User: The target is a GOLD domain-containing protein from a Bacteroidales bacterium: MKKLLFYIGTLILIITLSRCMDGGSYEKYDVVLNLTSWSLPDTAKVSVPFNTSLTSLLDNSCLKNMRFEVDKYDNVTYRVYARAVYENHGEMCYDTQNYKDTTISITIEDPGKYYFYFLREGKFRKDSIVIKP
The starting binder is a nanobody: QVQLVESGGGLVQSGDSLRLSCTASGRIFSFLSVGWYRQAPGKRRELVADILNDDYIKYADSVKGRFTISRDNTKDTVYLQMNSLKPEDTAVYYCNALITRDGLDYWGKGTQVTVSS

The predicted pose of the binder on its target:
Amino acid sequence: MKKLLFYIGTLILIITLSRCMDGGSYEKYDVVLNLTSWSLPDTAKVSVPFNTSLTSLLDNSCLKNMRFEVDKYDNVTYRVYARAVYENHGEMCYDTQNYKDTTISITIEDPGKYYFYFLREGKFRKDSIVIKP
Amino acid sequence: QVQLVESGGGLVQSGDSLRLSCTASGRIFSFLSVGWYRQAPGKRRELVADILNDDYIKYADSVKGRFTISRDNTKDTVYLQMNSLKPEDTAVYYCNALITRDGLDYWGKGTQVTVSS
Repeated sequence: MKKLLFYIGTLILIITLSRCMDGGSYEKYDVVLNLTSWSLPDTAKVSVPFNTSLTSLLDNSCLKNMRFEVDKYDNVTYRVYARAVYENHGEMCYDTQNYKDTTISITIEDPGKYYFYFLREGKFRKDSIVIKP
Repeated sequence: QVQLVESGGGLVQSGDSLRLSCTASGRIFSFLSVGWYRQAPGKRRELVADILNDDYIKYADSVKGRFTISRDNTKDTVYLQMNSLKPEDTAVYYCNALITRDGLDYWGKGTQVTVSS
């Protein structure tokens, strides 16, 4: 009786340790997120800050740490999108509706027309602003 | 693990044409933007052509009218058609892409193009 209970206890511990040590597939990587909305003024003045408002969505529970990116692509063109971390410890992710927003202040030092490409539905959508003297 | 693999380089004569291909291996989900760059020995890497969107394609002045960039999203492949090649086009050609999987730019290992007179 005592020896059998010892083997059962040992077997349970081994199974538990194996499940803890071998049980989860772990994935972690960055992902690009689409913006759900944005705003950009039609005009601004040289050397005067203007704002762009950005919104994106963490749509599952394994997404975290959203960051917004404003990337100068060339002298007159910007790319705008969001990034997040996907992290899964072997559990199923569930759907979420975790919207995040930000306002980014941008200053442009030379007059002219500038193009802002906002990522939506997997494609960059063109918008523009005129920087006046 | 994403890798961009260029192909189609080689040795050609002045006036010839080549078509370069760049294919992603691994999970990318999609390309967000793609481009071709080149580096001649002793020089900095320079832009040749890129596609940010279907309606925004940019070419270096030295290749306008001779080179055409395109992509096939069903094959995760970017092309560079190079016509009327000149010895000055001799370089290692690299593809670059921003991908949806992680929002990072990736670079291929490069393919050599050599244009003899």
Where do they meet?

Advisor: On the target's strands. Binder CDR1 touches target Val32, Arg79 and Leu119, CDR2 covers the patch around Tyr73, Asp74 and Tyr117, and CDR3 pairs with the backbone of Val31 and Val32. Numbering is sequential along each chain, not an antibody scheme. All structures and binding effects here are computed, not measured.

User: How does T100I+D105T affect the bound state?

Advisor: Its predicted stability is about the same. In CDR3, Thr100 shares a backbone hydrogen bond with target Val32, whereas isoleucine only grazes it. Binder position 105 just brushes target Arg79 either way. Elsewhere, packing is gained on target Lys123 and reduced on Val32 and Tyr73. The starting design remains the running best.

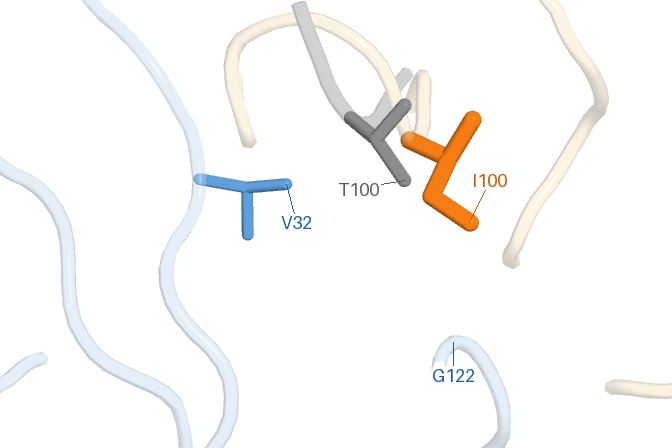
T100I near target Val32 and Gly122, with the old side chain gray, the new one orange and target residues blue. These views use one predicted model apiece and draw its polar contacts as dashes; the discussion ignores those that don't recur across predictions.

User: Does L32V+T100A make the association less stable?

Advisor: Yes, it is predicted to. Binder Leu32, in CDR1, rests against target Val32 and Leu119, while Thr100 bonds to the target backbone. A shorter valine may underfill that hydrophobic patch, but the variant has no reliable structure, and neither swap is isolated.

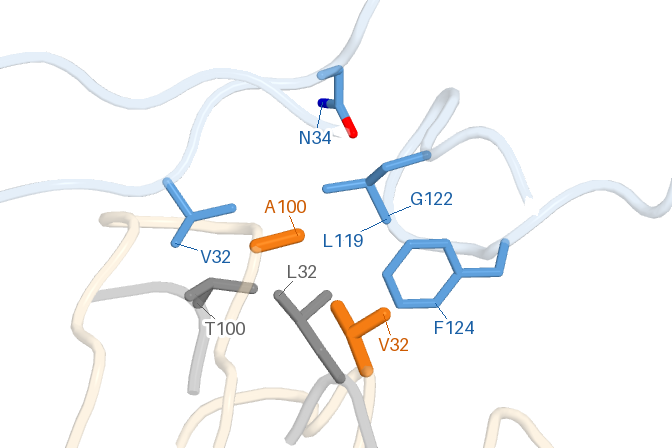
L32V+T100A near target Val32, Leu119 and Phe124.

User: After Y56L+G103L, does binding go down?

Advisor: Yes, predicted binding goes down. In CDR2, Tyr56 lies against target Tyr73 and Tyr117 and hydrogen-bonds to Asp74 and Thr77. Leucine lacks both its ring and its hydroxyl. In CDR3, replacing Gly103 adds bulk beside target Val32, Tyr81 and Arg83. Either could hurt, though the variant's placement is uncertain.

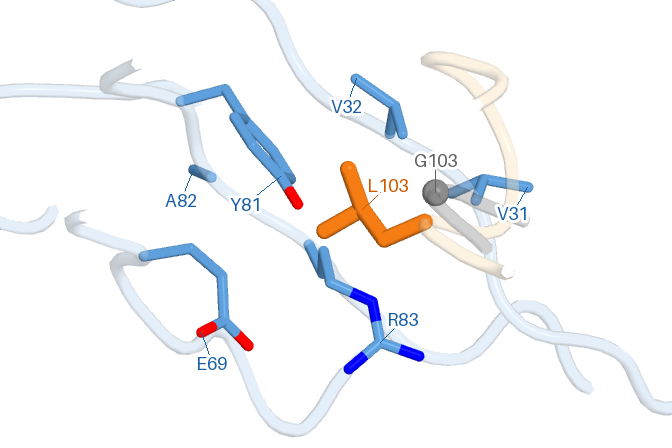
G103L laid onto the earlier pose, near target Val32, Tyr81 and Arg83.

User: Should I expect D50E+L98I to leave binding intact, or change it?

Advisor: Expect a change for the worse. Asp50 in CDR2 touches and hydrogen-bonds to target Tyr73, and Leu98 in CDR3 leans on target Arg79 and Tyr81. Both swaps preserve chemical character, so length or branching may matter, but no dependable model shows how.

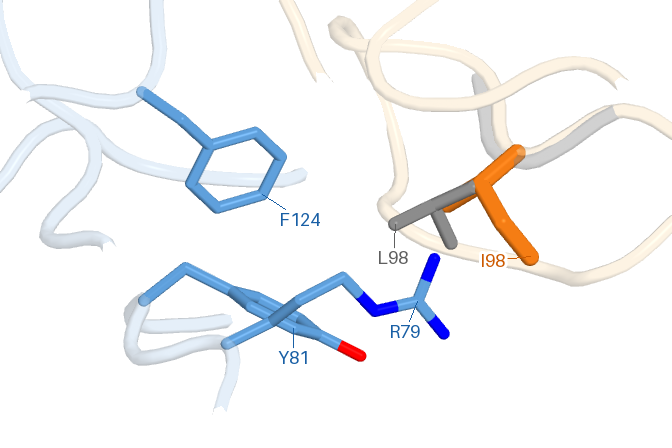
L98I laid onto the earlier pose, near target Arg79, Tyr81 and Phe124.

User: Does K58R weaken or strengthen binding?

Advisor: It strengthens predicted binding. Lys58 in CDR2 forms a salt bridge with target Asp74. Arginine keeps it, contacts target Tyr73 and Thr77, and hydrogen-bonds to Thr77, plausibly because its broad guanidinium group reaches more partners. Binder Tyr37 also engages target Tyr73, while binder Leu52 leaves target Arg79. This variant becomes the running best.

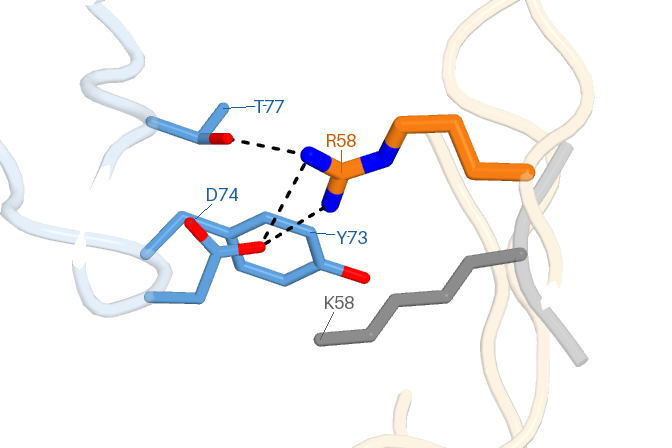
K58R near target Tyr73, Asp74 and Thr77.

User: What does Y56S+R101S do to the bound state?

Advisor: It is predicted to destabilise it greatly. In the running best, binder Tyr56 lies against target Tyr117 and Lys126, and Arg101 in CDR3 against target Tyr29. Serines are probably too short to cover those surfaces, although the new arrangement is unresolved.

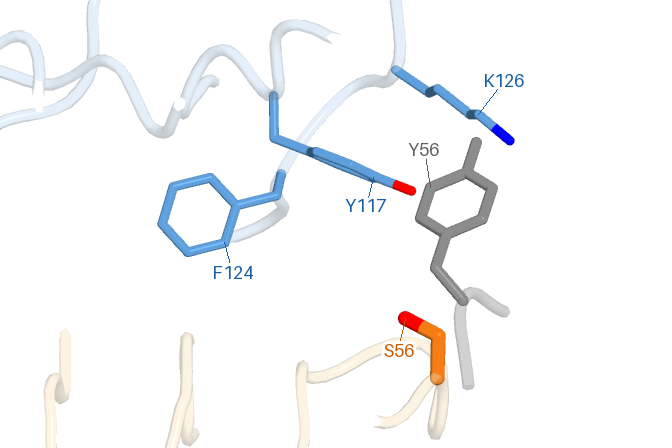
Y56S near target Tyr117, Phe124 and Lys126.

User: Is the association less stable with G103N?

Advisor: Yes, far less stable in the prediction. Binder Gly103 now hydrogen-bonds through its backbone to target Tyr81. No trustworthy pose emerges with asparagine. As the variant with leucine here also suffers, this spot may need glycine's small size or backbone freedom.

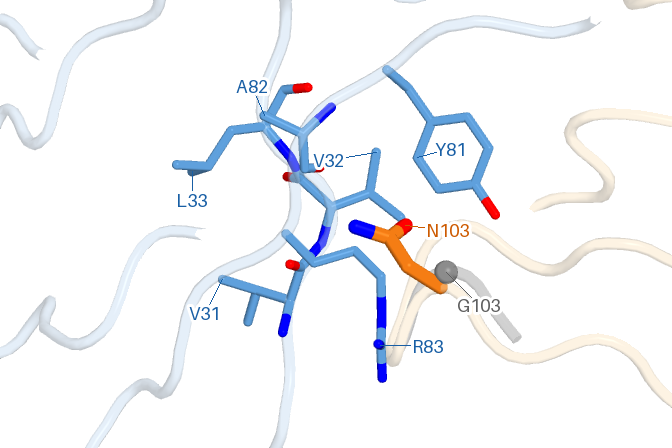
G103N laid onto the earlier pose, near target Val32, Tyr81 and Arg83.

User: Does binding drop after L32F?

Advisor: Yes, computed binding drops. Binder Leu32 fits against target Val32 and Leu119, where a rigid ring may be too bulky, though the variant cannot be placed reliably. Together with the earlier valine variant, this suggests a preference for leucine's size and shape.

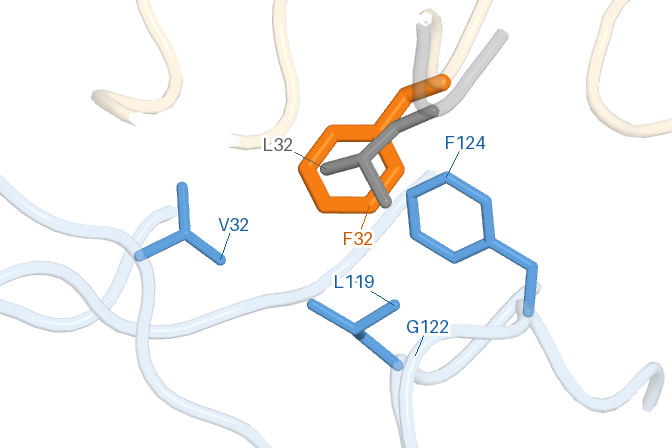
L32F near target Val32, Leu119, Gly122 and Phe124.

User: Would R101V+G103N preserve binding or alter it?

Advisor: It is expected to alter it for the worse. Binder Arg101's packing on target Tyr29 and binder Gly103's bond to target Tyr81 are both at stake, and the new contacts are uncertain. G103N is harmful alone, so valine need not be responsible.

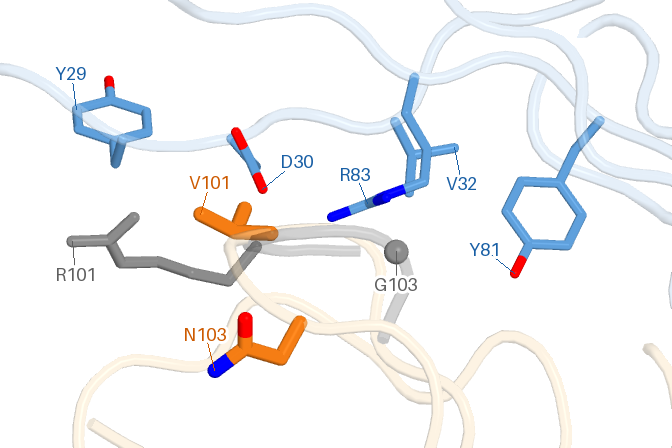
R101V+G103N laid onto the earlier pose, near target Tyr29, Asp30 and Tyr81.

User: Is binding weaker or stronger with R101L+D102N?

Advisor: Neither; predicted binding is steady. In CDR3, leucine covers target Tyr29 as arginine does and adds a backbone bond to target Val31. Asn102 keeps Asp102's backbone bond to target Arg83. Smaller contacts come and go elsewhere. Neither charge seems essential here, and the running best stays.

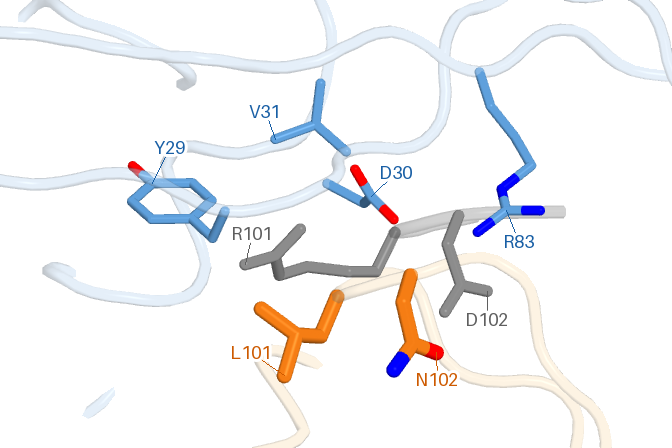
R101L+D102N near target Tyr29, Asp30, Val31 and Arg83.

User: How would you characterise the impact of D105E on the bound state?

Advisor: Its modelled stability is essentially unaltered. In the running best, binder Asp105 forms a salt bridge with target Arg79 but sits near the like charge of target Asp71. Glutamate keeps the bridge and avoids that neighbour, while some packing on target Tyr73 and Thr77 disappears. The swap is not kept.

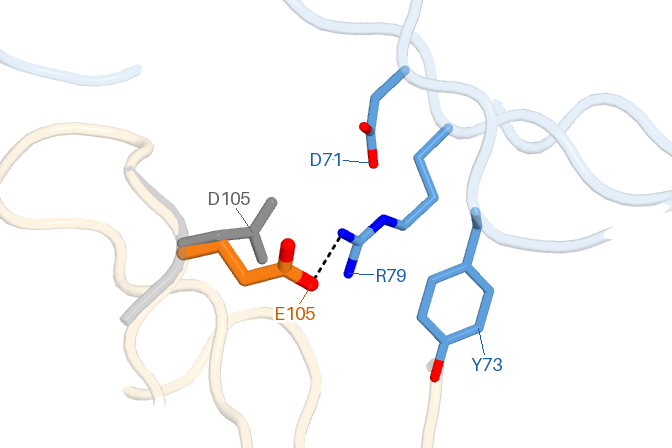
D105E near target Asp71, Tyr73 and Arg79.

User: Does N53S+D102G destabilise the association?

Advisor: No, it is predicted to become far more stable. In CDR2, Ser53 keeps asparagine's hydrogen bond to the backbone of target Phe124 and adds contact with Tyr117. In CDR3, position 102 trades its backbone bond to target Arg83 for one with the backbone of Asp30. The pose shifts, bringing binder Leu32 against target Gly122 and binder Leu52 against target Arg79 and Phe124, while binder Tyr37 leaves target Tyr73. Smaller residues may let the loops settle closer, but neither swap can take sole credit. Both join K58R in the running best.

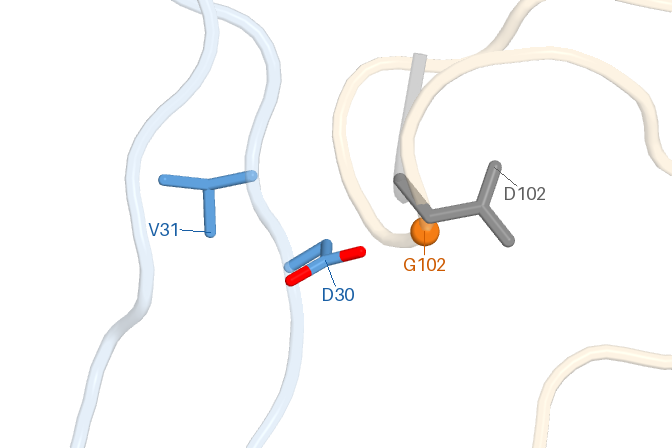
D102G near target Asp30 and Val31.

User: With L52M+S53Y, does binding fall?

Advisor: Yes, predicted binding falls sharply. In CDR2, methionine keeps Leu52's contacts with target Tyr73, Arg79 and Tyr117 but loses Phe124. Tyrosine touches target Lys123, giving up serine's Tyr117 contact and Phe124 bond. Binder Tyr56 also loses target Tyr73 and Asp74, suggesting that the pair unsettles the whole loop.

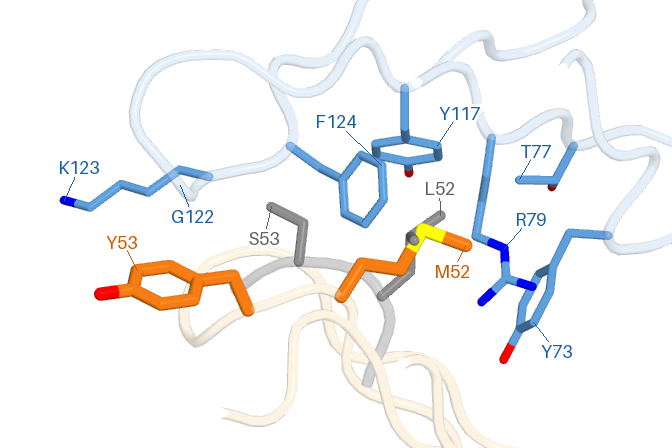
L52M+S53Y near target Tyr73, Tyr117, Lys123 and Phe124.

User: Should R101V leave binding intact, or change it?

Advisor: It is expected to leave it intact. Valine rests on target Tyr29 as arginine does, so a nonpolar contact seems sufficient in this pose. The running best keeps arginine.

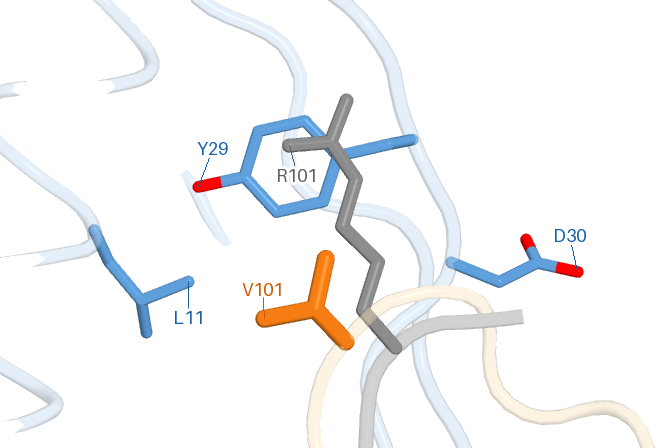
R101V near target Tyr29 and Asp30, with the old binder laid onto the new pose.

User: Does I99L+L104K weaken or strengthen binding?

Advisor: It strengthens modelled binding. In CDR3, position 99 only skims target Val32 before and after. Leu104 grazes target Tyr81 and Arg83, and lysine finds no lasting partner. These contacts do not explain the gain. Both swaps enter the running best.

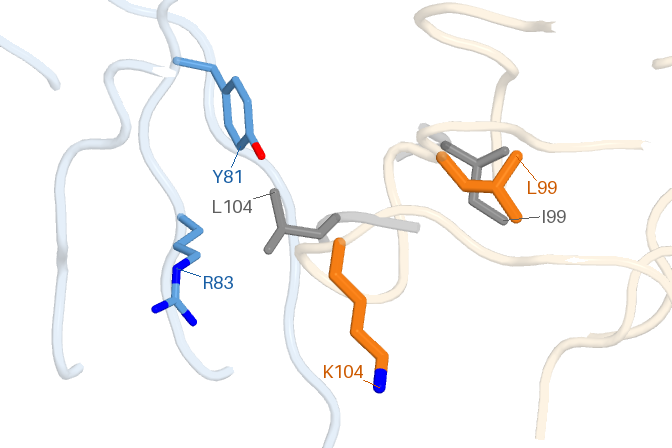
I99L+L104K with target Tyr81 and Arg83.

User: On this background, how does R101V affect the bound state?

Advisor: The predicted bound state is strongly destabilised. The pose shifts, and valine meets target Leu33 and Asn34 instead of Tyr29. Binder Arg58 loses its salt bridge with target Asp74 and approaches the positive target Arg79, while binder Leu32 and Ser53 lose packing. New hydrogen bonds apparently fail to compensate. Since the same swap is neutral before I99L+L104K, its effect seems to depend on the surrounding loop. It is not kept.

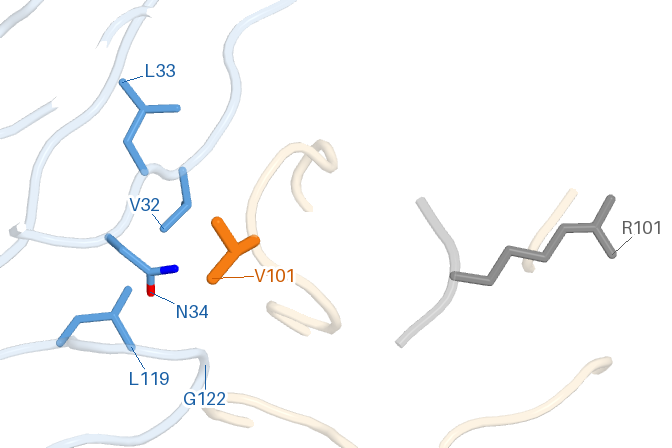
R101V near target Val32, Leu33 and Asn34, with the old binder laid onto the new pose.

User: Which design is best overall?

Advisor: The one carrying N53S+K58R+I99L+D102G+L104K, predicted to bind far better than the start, with a confidently modelled interface: QVQLVESGGGLVQSGDSLRLSCTASGRIFSFLSVGWYRQAPGKRRELVADILSDDYIRYADSVKGRFTISRDNTKDTVYLQMNSLKPEDTAVYYCNALLTRGGKDYWGKGTQVTVSS

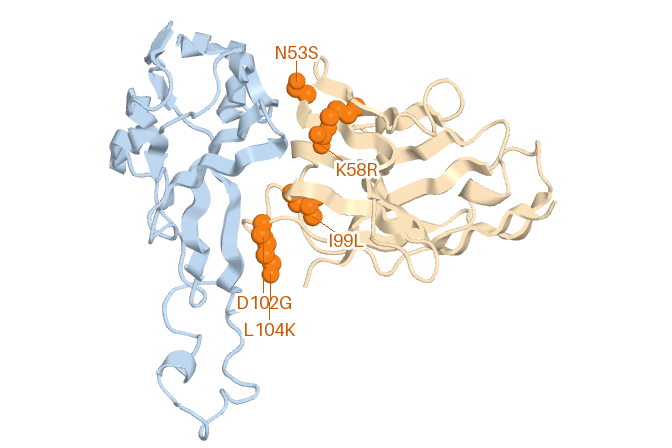
The final complex, with the target pale blue, the binder pale orange and side chains that differ from the start as orange spheres.

User: What does this target want from a binder?

Advisor: The predictions favor leucines at binder positions 32, 52 and 98, covering the surface around target Val32, Tyr81, Tyr117, Leu119 and Phe124. In CDR2, they favor a small Ser53 and an aromatic Tyr56 against target Tyr117, with Arg58 pairing with target Asp74. Polar support comes from binder Asp50 at target Tyr73, binder Ser33 and Asp105 at target Arg79, and binder Arg27 at target Glu27.

In CDR3, they favor backbone pairing from Thr100 and Gly102 to target Val32 and Asp30, glycine at 103, and Arg101 against target Tyr29. Binder Leu99 and Lys104 help as a pair, for unclear reasons.

The predictions argue against phenylalanine at binder position 32, asparagine at 103 and valine at 101 in the final loop. Paired swaps also caution against adding bulk at 53 or removing the ring at 56.